# Reading a minibinder's interface with a LuxR-related regulator

The target is a LuxR C-terminal-related transcriptional regulator from Methylobacterium, or possibly one domain of it: MSASARDILRLIQQISGAEVAHHVREACMGKRVSLSVVAMMSDAHPFRRILDRPAMAQLIEIVRHDLRRGDHVRFPTRIESAYLRDREARAERLRQLITAGLSTGDIARAARVSSRTVENHRARMRREGLSPQEIQS

The starting design is a 70-residue minibinder: SGELRRAVEELFRRFPAEVAFELFYNKGREIFKEAAKGAKSSEEFERRVEENAEEIMRILEEVKEELEAR

Folding the sequences together gives this model.
């Protein structure tokens, strides 16, 4: 079972900031990286090109307690990353239209998606408990 | 094979990772440095560390005793 690259990068961002997380993503793009503790202690570990030893220790602690354990993480390629950015942009557009109070049909036409996609996104937003700014009603 | 991995993971589960990492890394420094020479991947590094499993297990016991004494 493998961990999510997005989740790992989010943890790295929390530990060391967005610039460091960006550099890790670039260094690991398209790679499969081990999350075993012994591998993560190695100076040869791909994350060690960017993270120092204290930051790696913090990441190890969180991975041990807070994430469903996976032995590896696969980072998307540059092409896959562009696709994921396009998906995320569409999700953000849907969130904005839903927050603006448009009907499901109007949102589906404006975002060029099915009405079921819109309703699935509404349900996701309710489960996530988005910030008051993003959830007016 | 799996025994060493589980023992290391248990150490990092029981104790704060910053302290466990520093102490374990320092006590095993020569083994980790030797394993790192010529290792082209973290998987190869891990295999080389496992070749010294008996000594690493002794080091883990020393680390546990020191951490428990604190």
């Amino acid at each position: 079972m493998s961990a999510s690259a997005r989740d790992i990068l989010r943890l790295i961002q929390q530990i060391s900031g967005a610039e460091v997380a960006h550099h890790v993503r670039e260094a690991c793009m398209g790679k499969r990286v081990s999350l075993s503790v012994v591998a993560m202690m190695s100076d040869a570990h791909p994350f060690r090109r960017i993270l120092d030893r204290p930051a790696m220790a913090q990441l190890i602690e969180i991975v041990r307690h807070d994430l469903r354990r996976g032995d590896h993480v696969r980072f998307p390629t540059r092409i896959e990353s562009a696709y994921l950015r396009d998906r995320e942009a569409r999700a953000e557009r849907l969130r904005q239209l839903i927050t603006a109070g448009l009907s499901t049909g109007d949102i589906a036409r404006a975002a060029r998606v099915s009405s079921r996609t819109v309703e699935n996104h509404r349900a996701r937003m309710r489960r996530e408990g988005l910030s008051p700014q993003e959830i007016q009603s | 094979s799996g025994e060493l991995r589980r023992a290391v993971e248990e150490l990092f589960r029981r104790f704060p990772a910053e302290v466990a990492f520093e102490l374990f890394y320092n006590k095993g420094r020569e083994i980790f440095k030797e394993a790192a020479k010529g290792a082209k991947s973290s998987e190869e590094f891990e295999r080389r560390v496992e070749e010294n499993a008996e000594e690493i297990m002794r080091i883990l016991e020393e680390v546990k005793e020191e951490l428990e004494a604190r």

The site is mostly helical. One stretch of the target supplies V37, V38, A39 and M41, and another supplies M56, A57 and I60. Around these nonpolar side chains lie the target's charged D43, R53, E61, R64 and D71. The binder meets this surface with three helices.

All structures and outcomes here are computed, not measured, and real binding may differ. Each step makes a change to the incumbent, the best binder design so far, and is judged against it.

## 1. F15→Y

What does F15→Y do in the loop after the binder's first helix? The variant is expected to be a stronger binder, and it becomes the incumbent. Tyrosine keeps the aromatic ring and adds a hydroxyl. Neither residue makes steady contact with the target, so the contacts leave this gain unexplained.

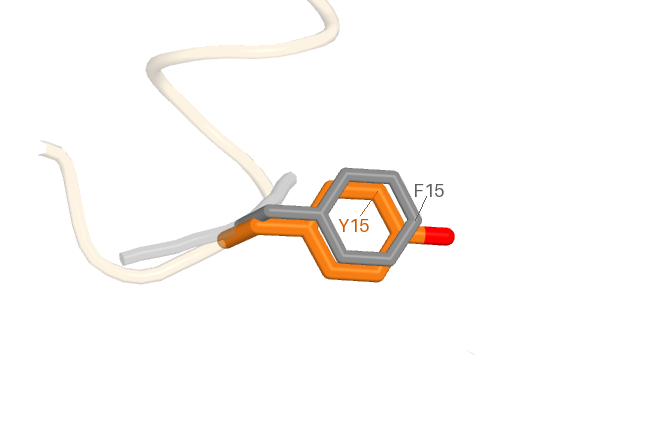
F15→Y, with the old side chain gray and the new one orange; target residues, blue in close-ups, are too distant to be drawn here. Only one of the repeated predictions is pictured each time, with dashes for its possible hydrogen bonds; the discussion ignores those that don't recur across predictions.

## 2. R13→L

What happens when R13→L removes a positive charge from helix 1? The change is predicted to be harmless but no help, so the incumbent stays. Arginine only grazes the target's H65, while leucine rests against the target's R64. That new contact apparently adds little.

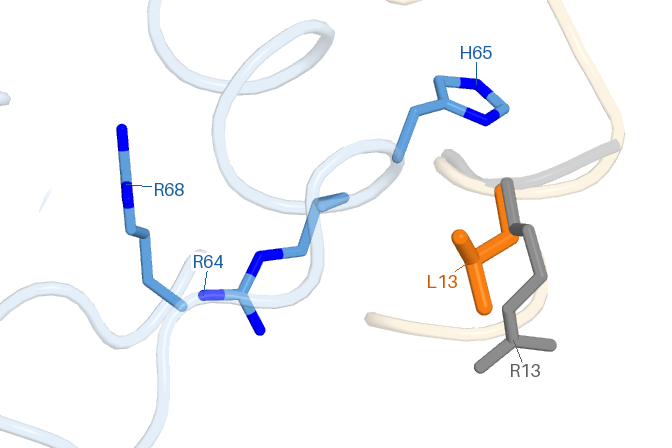
R13→L beside target residues R64, H65 and R68.

## 3. F12→Q

How does the design fare with F12→Q, which puts a polar amide in helix 1? It is predicted to bind far more weakly, and F12 is kept. The phenylalanine lies against the target's V37 and I60, whereas the glutamine variant cannot be placed on the target with confidence. A broad, nonpolar ring probably covers these branched side chains in a way glutamine cannot.

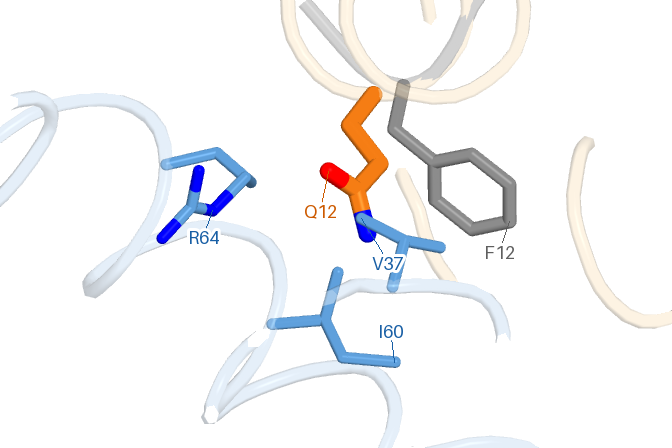
F12→Q laid onto the earlier design's pose, with target residues V37, I60 and R64.

## 4. F21→D

And what of F21→D, in helix 2? This is expected to be a much weaker binder, and it is set aside. The binder's F21 sits among the target's M41, A57 and I60, linking both stretches of the site. With aspartate, no reliable binding arrangement emerges. The likely cost is lost nonpolar contact, together with a charge placed where water would be scarce.

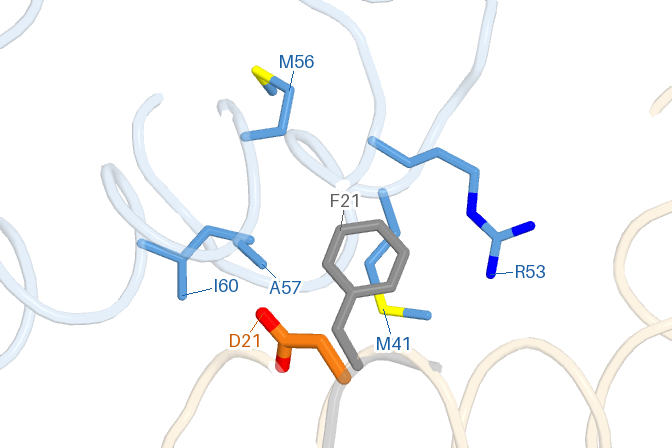
F21→D overlaid on the earlier design's pose, with target residues M41, R53, M56, A57 and I60.

## 5. F24→L

What follows when F24→L trades a ring for a branched chain in helix 2? The variant is predicted to bind far more tightly and takes over as incumbent.

Both side chains touch the target's M41, and the differences appear elsewhere. The binder's Y25 recovers a hydrogen bond to the target's D43 that the starting design had. In helix 3, the binder's F45 and E46 gain contact with the target's A39, while the binder's S42 leaves the target's A39 and H45. Perhaps the smaller leucine lets the helices settle better while keeping the methionine covered.

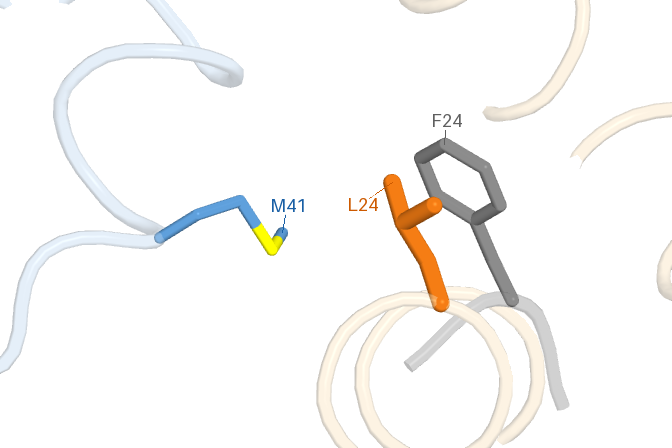
F24→L next to the target's M41.

## 6. E18→N

Does E18→N, a shorter and neutral side chain early in helix 2, make a difference? Predicted binding is about the same, and the change is not kept. Glutamate leans on the target's P54 and A57, while asparagine just brushes A57. This suggests that the glutamate's contacts contribute little overall.

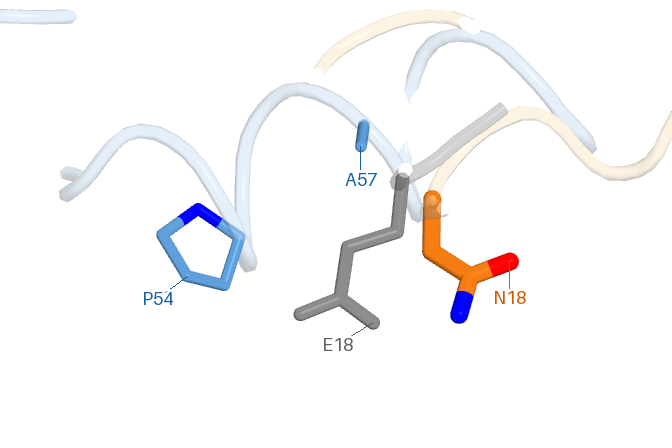
E18→N with target residues P54 and A57.

## 7. E22→W

What does a large aromatic group bring to helix 2 in E22→W? The change is predicted to be very harmful, so E22 remains. Glutamate makes only glancing contact with the target's R53, yet the tryptophan variant has no dependable placement. Bulk near that arginine, or loss of a complementary charge, could be responsible, but so faint a contact cannot settle the matter.

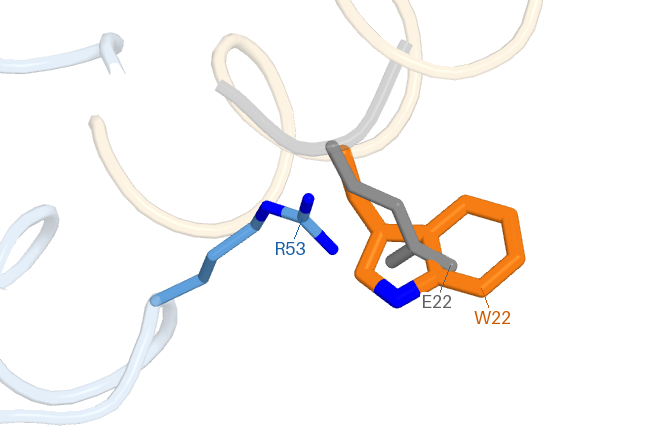
E22→W near the target's R53.

## 8. F12→L

Back in helix 1, how does the nonpolar replacement F12→L perform? It is expected to give a far weaker binder, and the incumbent stands. Here the binder's F12 contacts the target's V37, M41 and I60, with a backbone hydrogen bond to the target's R64. Leucine leaves the binding geometry uncertain. Since glutamine also fares badly, the position seems to need the ring's size and shape as well as its nonpolar character.

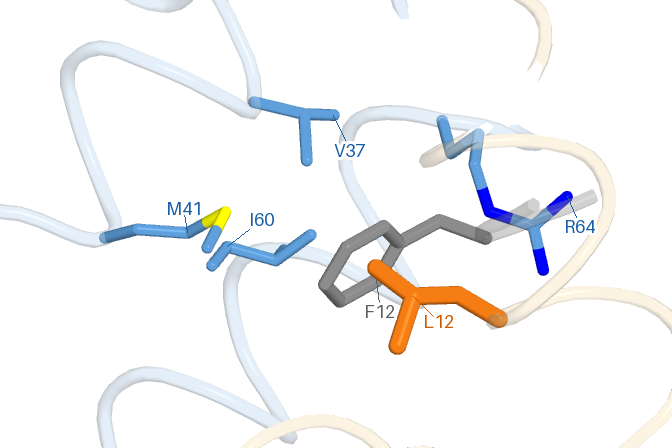
F12→L among target residues V37, M41, I60 and R64.

## 9. F45→M

What comes of F45→M, which puts a flexible side chain in helix 3? The design is predicted to bind much more weakly and is dropped.

Phenylalanine spans the target's V38, A39, M41 and S42. Methionine keeps the target's S42 but otherwise meets its loop residues A44 and H45. The binder's E46 also loses the target's A39. New contacts, from binder F21 to target M56 and from binder S42 to target S34, do not compensate. The ring probably holds helix 3 over the nonpolar patch.

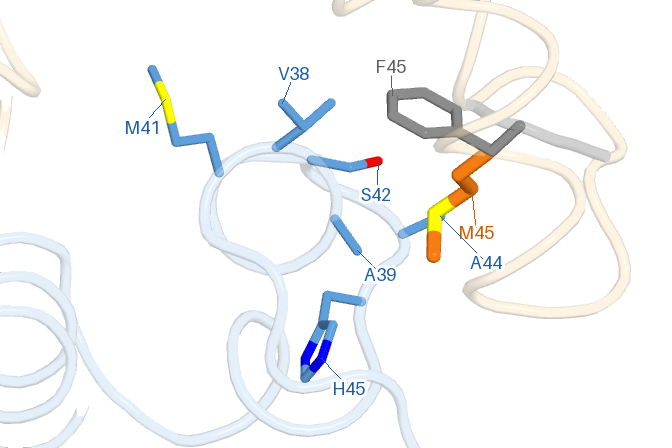
F45→M with target residues V38, A39, M41, S42, A44 and H45.

## 10. A17→R

How does the start of helix 2 respond to A17→R? The prediction is that the change is very harmful, and alanine stays. The binder's A17 nestles against the target's A57 and E61 and makes a backbone hydrogen bond to E61. No convincing complex is found with arginine. Although it could in principle pair with that glutamate, the close approach probably leaves no room for a long side chain.

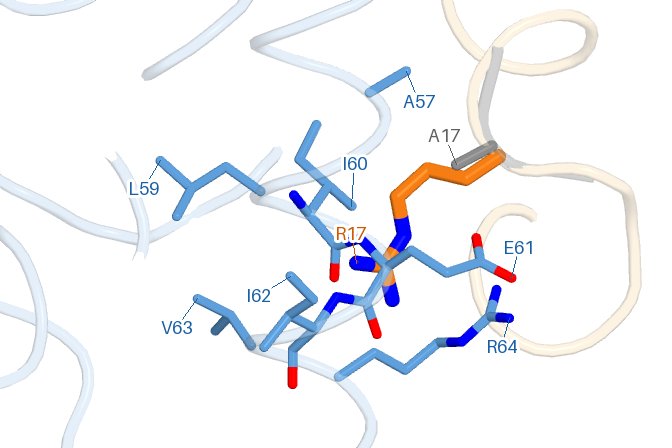
A17→R laid onto the earlier design's pose, with target residues including A57, I60, E61 and R64.

## 11. K33→A

Further along helix 2, what is the effect of K33→A? It is predicted to be harmless, with no gain, so the incumbent keeps its lysine. That lysine skims the target's D43, whereas alanine has no lasting contact. The binder's F21 also loses touch with the target's R53. Neither interaction appears essential in this design.

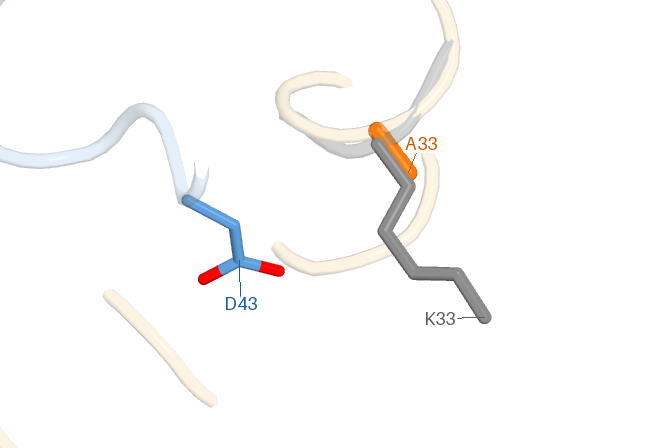
K33→A beside the target's D43.

## 12. R5→Y

Where does R5→Y, early in helix 1, leave the design? It is expected to be a weaker binder, and R5 is retained. Arginine lies against the target's D71, forms a salt bridge with it and hydrogen bonds to the target's S36. Tyrosine instead touches the target's V38 and R69. Those contacts seem a poor exchange for well-matched polar interactions.

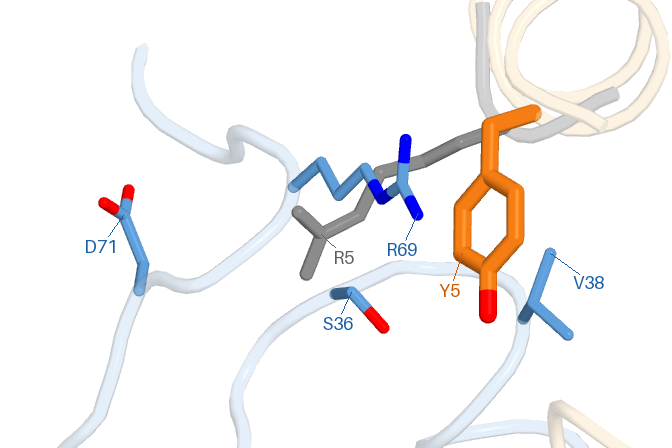
R5→Y with target residues S36, V38, R69 and D71.

## 13. N26→W

What if N26→W enlarges a side chain in the middle of helix 2? Much weaker binding is predicted, and the change is discarded. Neither residue engages the target steadily, but the contacts of helix 3 shift. The binder's F45 loses the target's V38 and A39, and the binder's E46 loses A39 too. Meanwhile, the binder's S42 returns to the target's A39 and H45. This partly reverses step 5, suggesting an indirect effect on how the binder sits.

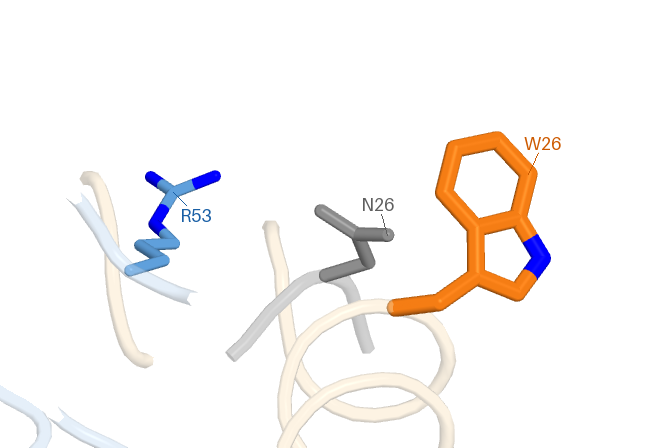
N26→W with the target's R53.

## 14. E18→R

What does reversing a charge in helix 2 do, as in E18→R? The change is predicted to be helpful, and this variant becomes the incumbent. Glutamate contacts the target's P54 and A57, while arginine hardly reaches A57, so direct contacts do not explain the gain. Neutral asparagine makes little difference here, which hints that the positive charge or arginine's preference for helices matters more than removing the acid.

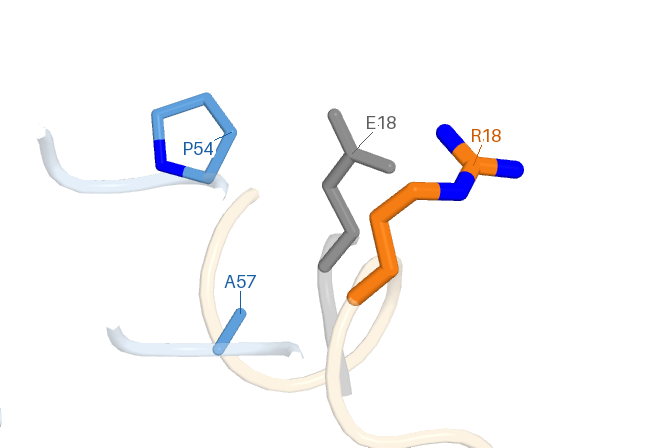
E18→R alongside target residues P54 and A57.

## 15. A17→E

Next door in helix 2, how does A17→E fare? The variant is predicted to bind far more weakly and is not adopted. Alanine now fits against the target's I60 and E61, still with a backbone hydrogen bond to E61. With glutamate, the binder's position becomes unreliable. Repulsion from the target's E61 may contribute, but arginine fares badly too, making size the simpler explanation.

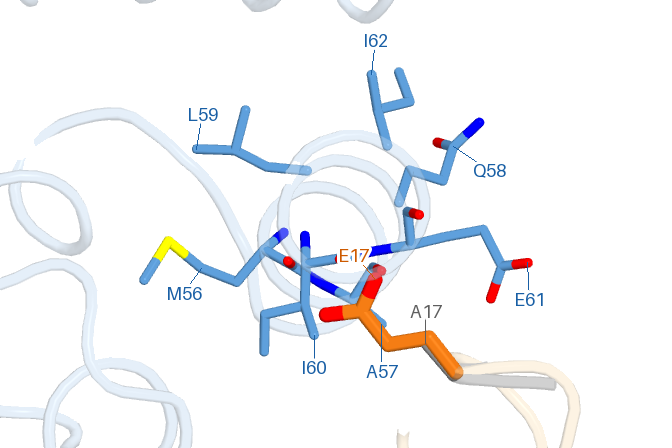
A17→E superimposed on the earlier design's pose, with target residues including A57, I60 and E61.

## 16. Y15→W

What does Y15→W do with a larger ring in the binder's loop? It is predicted to be harmful, so tyrosine stays. In the incumbent, Y15 lightly touches the target's E61 and R64, while tryptophan holds no steady contact. The binder also loses the salt bridge from its R5 to target D71, and the contacts from its E9 to target V37 and its Y25 to target M41. This loop may influence how the flanking helices line up.

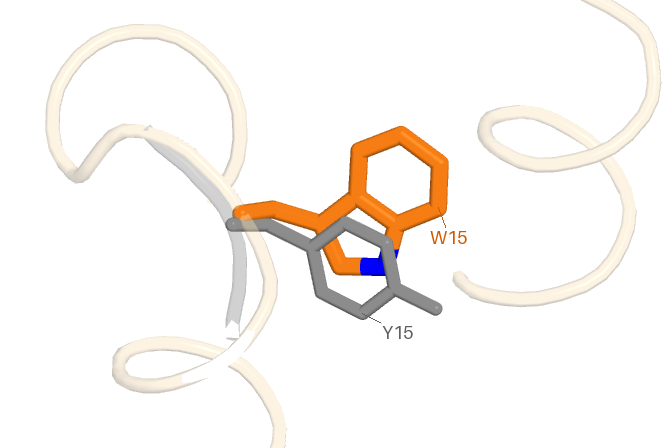
Y15→W, with no target residue near enough to be drawn.

## 17. F21→E

How does helix 2 take to glutamate in F21→E? The result is expected to be a weaker binder, and the incumbent holds.

Phenylalanine contacts the target's M41, R53, A57 and I60. Glutamate retains only M41 of these and adds a salt bridge to the target's R48. The binder's Y25 loses its hydrogen bonds to the target's D43 and R53 and no longer lies against R53. Elsewhere, binder S42 gains target A39 and H45, and binder V49 gains target V38. Glutamate's longer reach may explain why it costs less than aspartate, but neither acid replaces the ring.

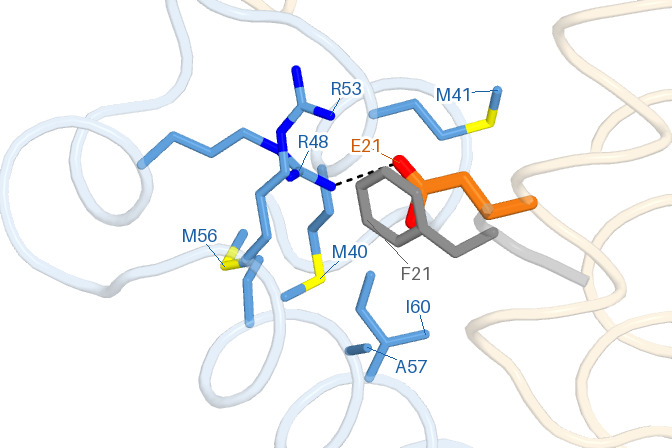
F21→E with target residues including M41, R48, R53, A57 and I60.

## What this target wants from a binder

The best design carries F15→Y/F24→L/E18→R. It is predicted to bind far more tightly than the start, with a confidently modelled interface.

Its sequence is: SGELRRAVEELFRRYPARVAFELLYNKGREIFKEAAKGAKSSEEFERRVEENAEEIMRILEEVKEELEAR

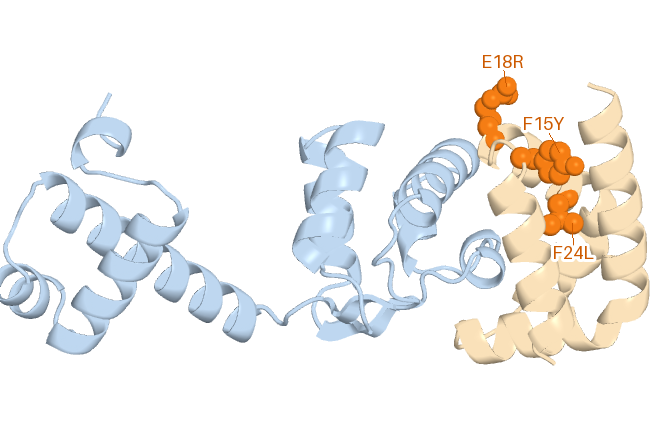
The whole final complex, with the target pale blue, the binder pale orange and the side chains that differ from the start as orange spheres.

The predictions favor a phenylalanine from each binder helix on the target's nonpolar patch: F12 over V37, M41 and I60, F21 over M41, A57 and I60, and F45 over V38 and A39. Size has to suit the position, however. Leucine is much preferred to phenylalanine at binder position 24, and small alanine is preferred at 17, close against the target's I60 and E61.

At the rim, they favor keeping the binder's R5 paired with the target's D71. The best design also has its Y25 hydrogen bonded to the target's D43 and R53, though no step tests that tyrosine directly. Tyrosine at binder position 15 and arginine at 18 are predicted to help for less clear reasons, while 13 and 33 tolerate the changes tried.

The predictions argue against replacing the three anchoring rings, putting long charged side chains at binder position 17, or introducing tryptophan at 15, 22 or 26. Little contact with the target does not mean that a position is free to change.